A minibinder for the flagellar protein FliJ

The target was FliJ from Rhodobacterales: MRPDRKKSILEKMSRKNLAASLKIKKALADQRSQMSDLEGLLARIRELQASSEEPFYDTPSQFRAARFYSSKLAEQLEMVSNRIELIQTEIDNLVAVTRQDSLKRQKIDRLIAEAKQLIHQHSEREADKKTAYPSVVSRS

The starting binder, 65 residues long: MSLFASSSGRRGRRGRLSPRTRRFALRPALRAYRFYRRRARESGLPALVAIVRSIYRALVRAILA

Folding the sequences together gives this model.
Amino acid sequence: MRPDRKKSILEKMSRKNLAASLKIKKALADQRSQMSDLEGLLARIRELQASSEEPFYDTPSQFRAARFYSSKLAEQLEMVSNRIELIQTEIDNLVAVTRQDSLKRQKIDRLIAEAKQLIHQHSEREADKKTAYPSVVSRS
Amino acid sequence: MSLFASSSGRRGRRGRLSPRTRRFALRPALRAYRFYRRRARESGLPALVAIVRSIYRALVRAILA
């Protein structure tokens, strides 16, 4: 493959990798923000559940209502906890993809540098030919 | 609540409260809702207020079923 075509293809690949990396960074920030929100919600559900254990009930009907709330808050606590685990898994996956993309970009950048060197060597050889075999080429 | 019914008829829907008993039970449900809603509002989290509201609706459904 010609070095100038190879360089062009690699530069397109590098731009595509960078664009994908920026999308992953955005997704990671969104997931971390959602994690923070859910951890706050979890803490507040626990606080609310704790307040439901305080005796303020005058009647059997009030006691039954309070126990219904306690049971439902426990269900919500479990649901939020499970969602936190799912989001943590997604964060771990995105971090792994970011690592892979960084390594891939390093390889692409090396290949671009190699292509640039081959283009430079070709330019030097053509200039040497013009010096060694002076035909009338007075161009810059 | 019993999952079995022995025959068609009024007794076949075990656990169903009379209309007067259901209305009487709605007052404690509303009082509990107001208590938890106030504490949820103090948290500043709209999601927690929504959770408390959804629990209230579930309790009302259970009373009226």

The site was a mostly helical face of FliJ, running from L41 and R44 past a loop to F68, Y69 and Q76. The binder met it with two helices joined by a short loop. Structures and outcomes alike were computed, with each sequence change judged by how a predictive model rated the interface. Each mutant was compared with the template, the best design up to then. Replacements always refer to the binder, and their contact partners to the target.

1. The first mutant combined R31M, R39Y, A47G and L48H. R31 had formed a salt bridge with target D58, R39 had touched target L48, and binder A47 and L48 had covered the patch around target L41. Computed binding went down sharply. The binder docked differently, with H48 against target A65 and F68, perhaps because both helices had lost their footing.

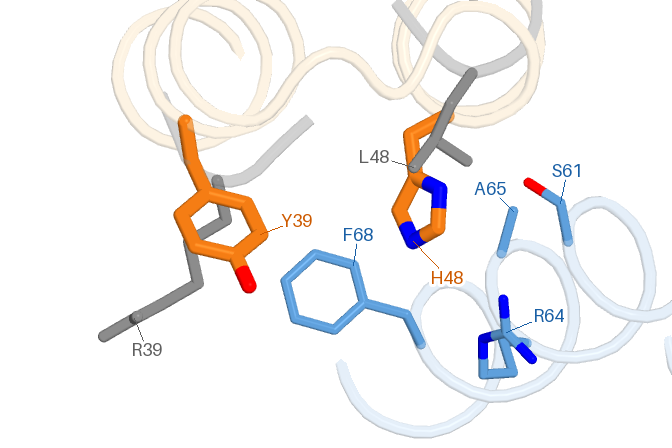
L48H and R39Y near target S61, R64, A65 and F68, with the old binder overlaid on the new pose (old side chains gray, new orange, target blue). These views use one predicted model apiece and draw its polar contacts as dashes; some don't hold up in repeat predictions, and the text doesn't count them.

2. R10A, R31F, F35R and A47E replaced a noncontacting arginine and residues touching target D58, F56 and L41, respectively. Predicted binding was essentially unchanged. R35 made a salt bridge with target E54, and E47 another with target R83, possibly offsetting the lost bridge to D58. The template stayed.

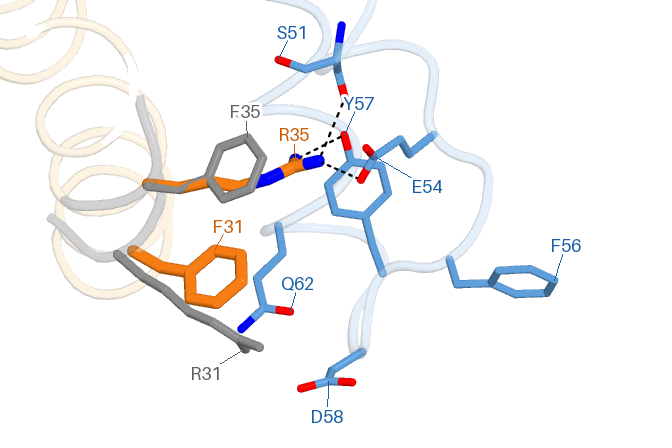
F35R and R31F with target S51, E54, F56, D58 and Q62.

3. L45D changed a leucine in the connecting loop that had rested on target L41 and R44. This was predicted to boost binding, and the mutant became the template. The aspartate gave up L41 but formed a salt bridge with R44, so pairing that charge was apparently worth more than the hydrophobic contact.

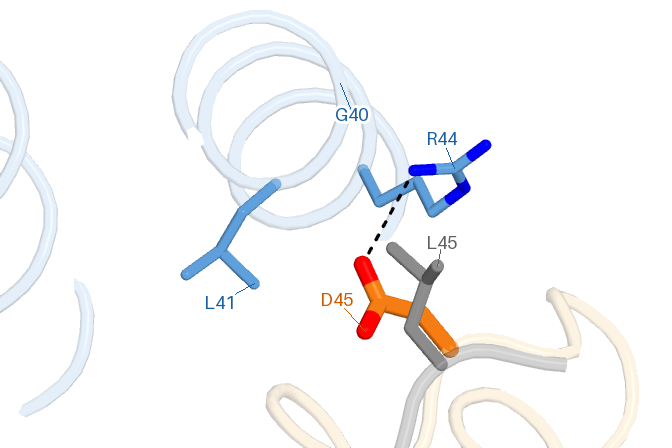
L45D beside target G40, L41 and R44.

4. D45L, which undid that salt bridge, came with A29H, Y56R and L59I. A29 had made no lasting contact, Y56 had grazed target Y69, and L59 had lain on target A65, F68 and Y69. Predicted affinity was far lower, and no reliable pose emerged. The starting design had docked with L45, so the other replacements probably contributed.

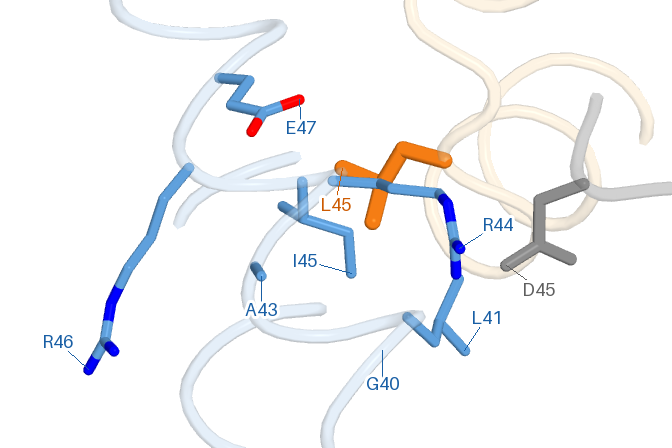
D45L overlaid on the template's pose, near target L41, R44 and I45.

5. F24E put a charge on the first helix in place of a phenylalanine with no persistent target contact. Computed binding hardly moved. The glutamate found no partner either, as fits a position outside the interface, and was not retained.

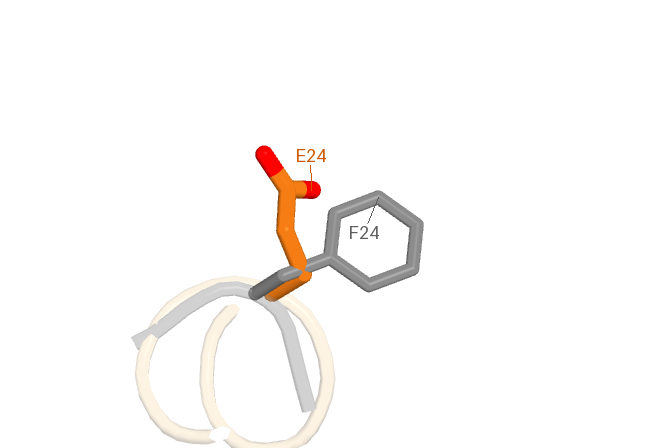
F24E, with no target residue close enough to draw.

6. R39K, A47K, L48A and L59P altered contacts with target L48, with the L41 and I45 patch, and with F68. The mutant was expected to be a much weaker binder. The model could not place it with confidence; alanine removes most of a hydrophobic side chain, and proline may have disrupted the second helix.

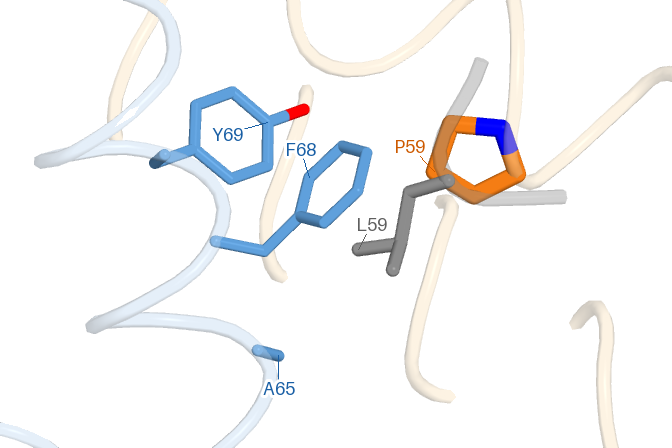
L59P overlaid on the template's pose, near target A65, F68 and Y69.

7. Next came L3F, P28A, A47E and L59M. L3 had been free, P28 had touched target S61 and Q62, A47 target L41, and L59 the surface around target F68. Predicted binding was reduced. The replaced interface positions kept their partners and F3 reached target R67 and F68, but binder R31 lost its bridge to D58. No single cause stood out.

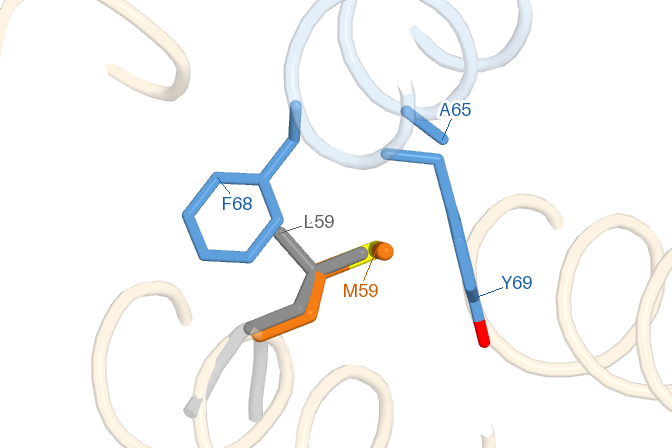
L59M against target A65, F68 and Y69.

8. F35I alone replaced a ring that had sat against target S52 and F56. Computed binding fell steeply, leaving no dependable pose. Since arginine had been accommodated here in mutant 2, the likely problem was isoleucine's shorter reach or its branching near the backbone.

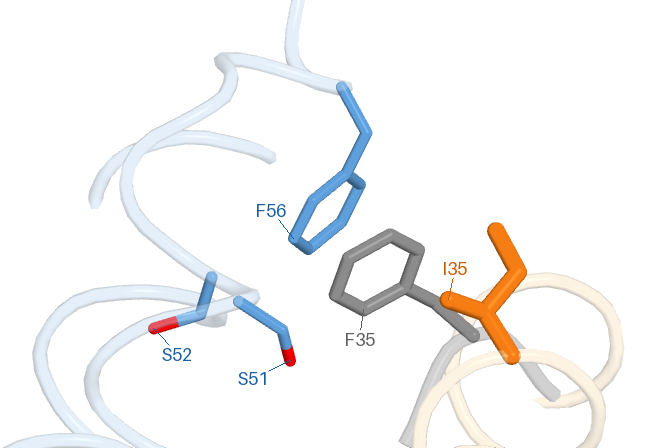
F35I overlaid on the template's pose, near target S51, S52 and F56.

9. R39Y, D45E, Y56P and L59V changed residues touching target L48, R44, Y69 and F68, respectively. They were predicted to diminish binding greatly, and the docking became uncertain. Glutamate preserved the loop's charge, but a proline inside the second helix was one plausible cause.

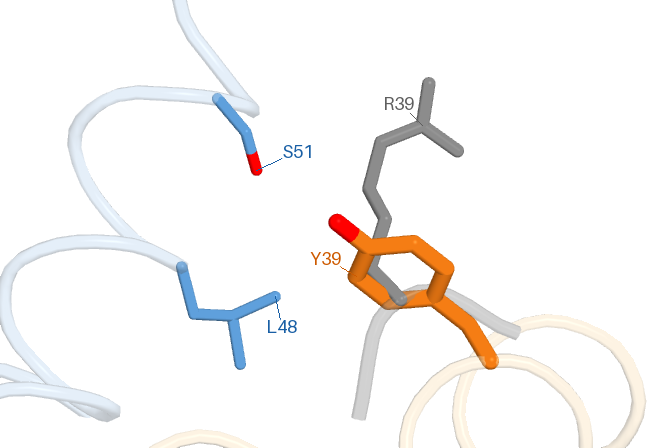
R39Y overlaid on the template's pose, near target L48 and S51.

10. R31E, Y36P, I55E and L59I were made together. R31 had paired with target D58, while the other three had surrounded target Y69. Predicted affinity dropped a long way, with no convincing complex. A glutamate facing D58 and a helical proline in place of a central ring could each have hurt.

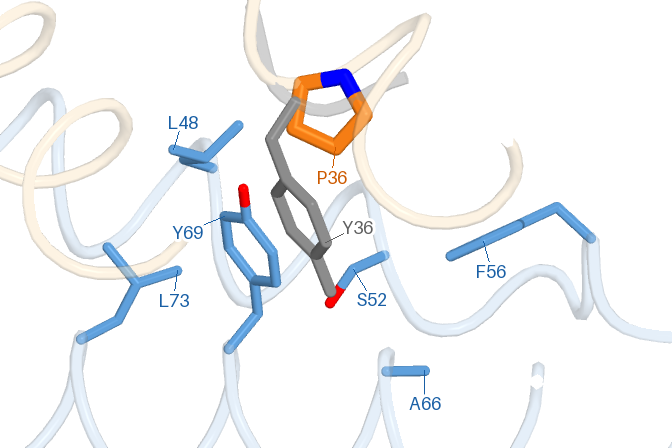
Y36P overlaid on the template's pose, near target L48, S52, Y69 and L73.

11. Y36F, R39N, S43D and A47V affected the tyrosine lying among target L48, S52, Y69 and L73, and contacts with target L48, R44 and L41. Computed binding went down markedly. The binder shifted, taking F36 to target F68 and K72, while N39 and D43 had no steady partners. Blame could not be apportioned.

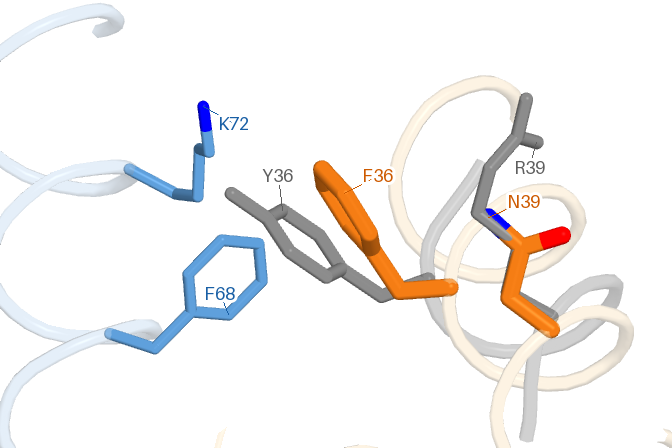
Y36F and R39N near target F68 and K72, with the old binder overlaid on the new pose.

12. R39M removed the charge from a side chain that had leaned on target L48. The mutant was expected to be a weaker binder. Methionine held no stable contact and the pose changed, suggesting that arginine's charged end helped position the binder, although the template's contacts did not show how.

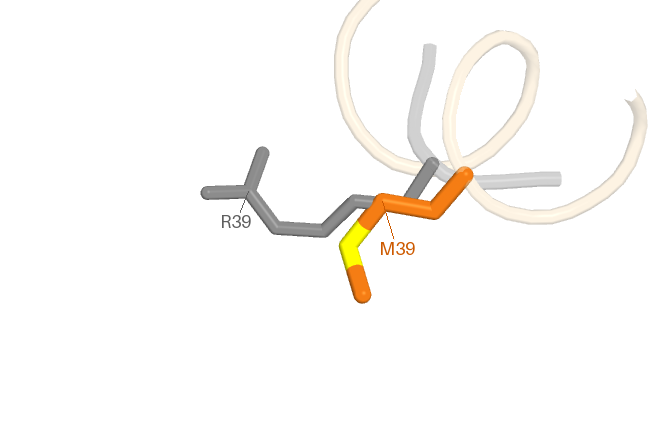
R39M, with the old binder overlaid on the new pose and no target residue close enough to draw.

13. L59E substituted an acid for the leucine on target A65, F68 and Y69. Predicted affinity was lower. Glutamate kept only F68, probably because a charge was poorly suited to this largely nonpolar surface.

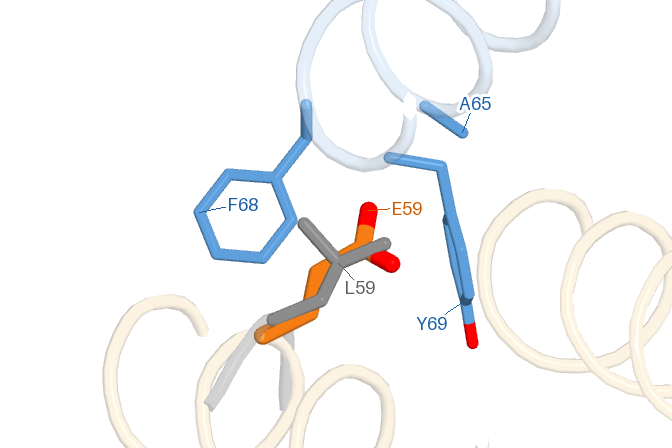
L59E beside target A65, F68 and Y69.

14. R31F, Y33F, F35R and Y36F reworked the first helix, which had met target D58 through R31, F56 through F35, and Y69 through the tyrosines. Predicted binding was greatly reduced. Unlike in mutant 2, R35 made no bridge to target E54, so the loss of the D58 bridge may have gone uncompensated. F36 also lacked the tyrosine's contacts with target L48 and L73.

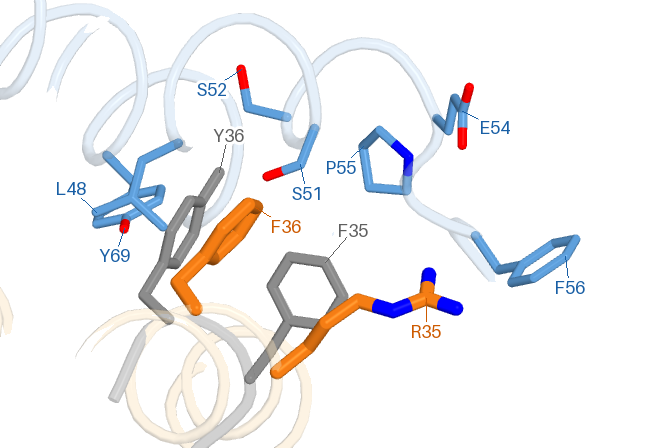
Y36F and F35R with target L48, S52, E54, F56 and Y69.

15. R31K, S43V, I51M and I55E replaced the partners of target D58, R44, L41 and Y69, respectively. Computed binding stayed about level, and the template was kept. The binder took a different pose, however, with M51 on target S61, Q62 and A65 and E55 on A65 and Y69. This said little about tolerance of these residues in the original arrangement.

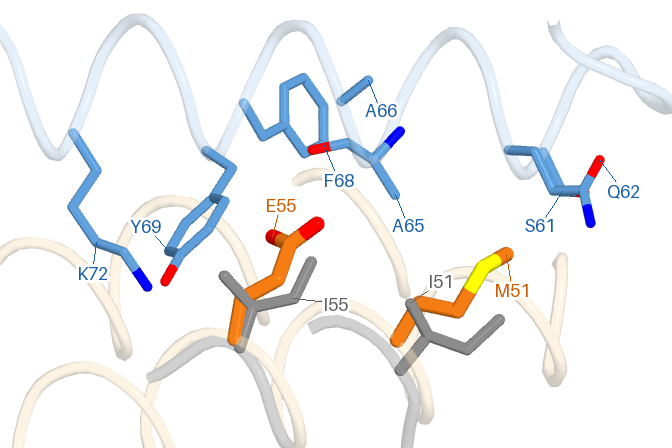
I55E and I51M near target S61, Q62, A65 and Y69, with the old binder overlaid on the new pose.

16. This mutant carried L3V, R31P, Y36F and L59Q. L3 had been free, R31 had bonded to target D58 and the F56 backbone, and Y36 and L59 had flanked target Y69. Predicted binding was improved, and all four passed into the new template. P31 lay against target Y57 and Q62, binder A32 gained target Y57 and A66, and F36 kept the tyrosine's partners. Q59 hydrogen-bonded to the backbone of target A65, which glutamate's carboxylate could not do to a carbonyl. A closer fit of the first helix may also have helped, but no replacement was tested alone.

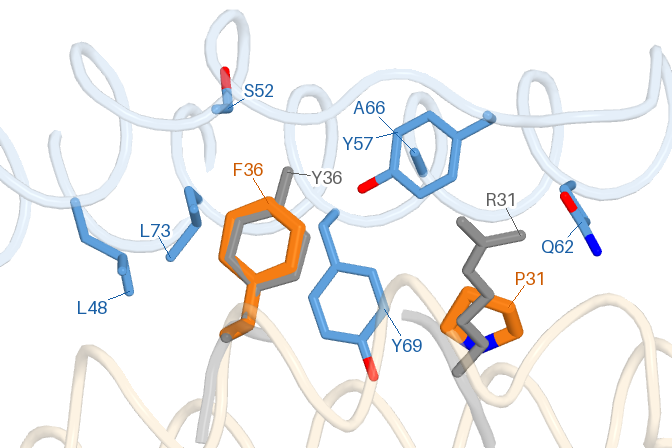
Y36F and R31P with target L48, S52, Y57, Q62, Y69 and L73.

17. R39Y and D45V changed the template's salt-bridge partners for target E54 and R44, while A58F and Q59I changed residues on target F68. The mutant was expected to be a far weaker binder and had no trustworthy pose. Neither bridge nor the Q59 hydrogen bond remained possible, and F58 may have crowded F68.

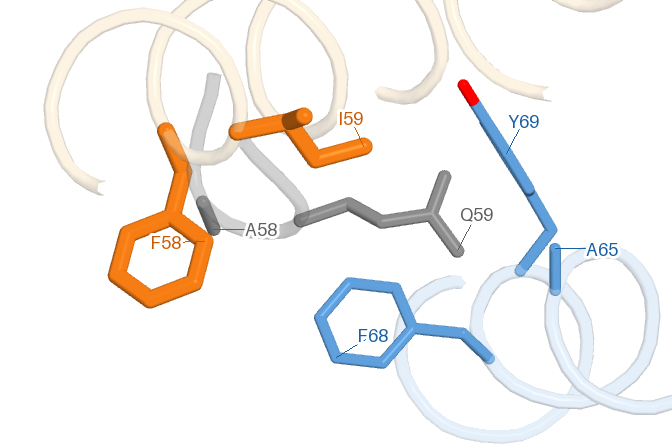
Q59I and A58F overlaid on the template's pose, near target A65, F68 and Y69.

18. P31L, A32V, F35Y and F36R altered the face that had met target Y57, A66, P55 and Y69. Computed binding went down heavily, without a settled pose. Valine may have been too bulky for the alanine's space, and arginine ill suited to the hydrophobic surroundings of position 36.

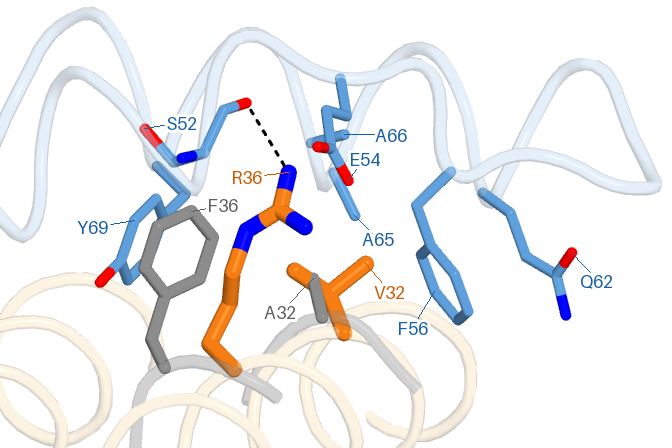
F36R and A32V with target S52, F56, A66 and Y69.

19. A32S, R39H, A47I and I51T replaced residues contacting target Y57, E54, L41 and I45, respectively. Predicted affinity was much lower, and the model found no secure placement. Histidine probably could not reach E54, and threonine offered less hydrophobic surface, though neither effect was isolated.

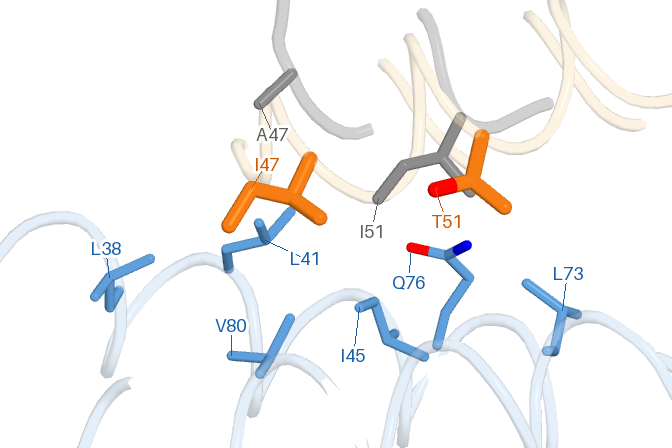
I51T and A47I overlaid on the template's pose, near target L41, I45, L73 and Q76.

The best design was mutant 16, which differed from the start by L3V, R31P, Y36F, L45D and L59Q. Its interface was modelled with confidence and its predicted binding was far stronger: MSVFASSSGRRGRRGRLSPRTRRFALRPALPAYRFFRRRARESGDPALVAIVRSIYRAQVRAILA

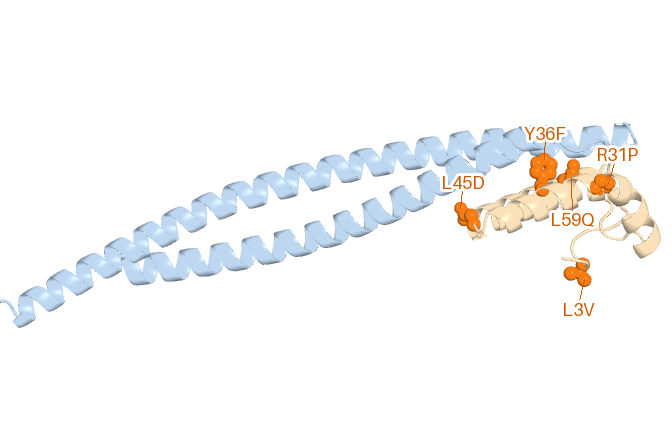
The final complex, with the target pale blue, the binder pale orange and side chains that differ from the start as orange spheres.

Against this target, the predictions favored a hydrophobic centre with matched charges at its edge. Binder F36, L48, I51 and I55 together covered target L41, I45, L48, Y69 and L73. Single replacements supported aspartate at binder position 45, facing target R44; arginine at 39, which ended up paired with target E54; and phenylalanine over isoleucine at 35. Compact P31 and A32 against target Y57, and a neutral Q59 bonded to the A65 backbone, were favored only as part of a combination. The predictions argued against an acid at 59, removing R39 or shortening F35, and, less directly, against prolines at 36, 56 or 59.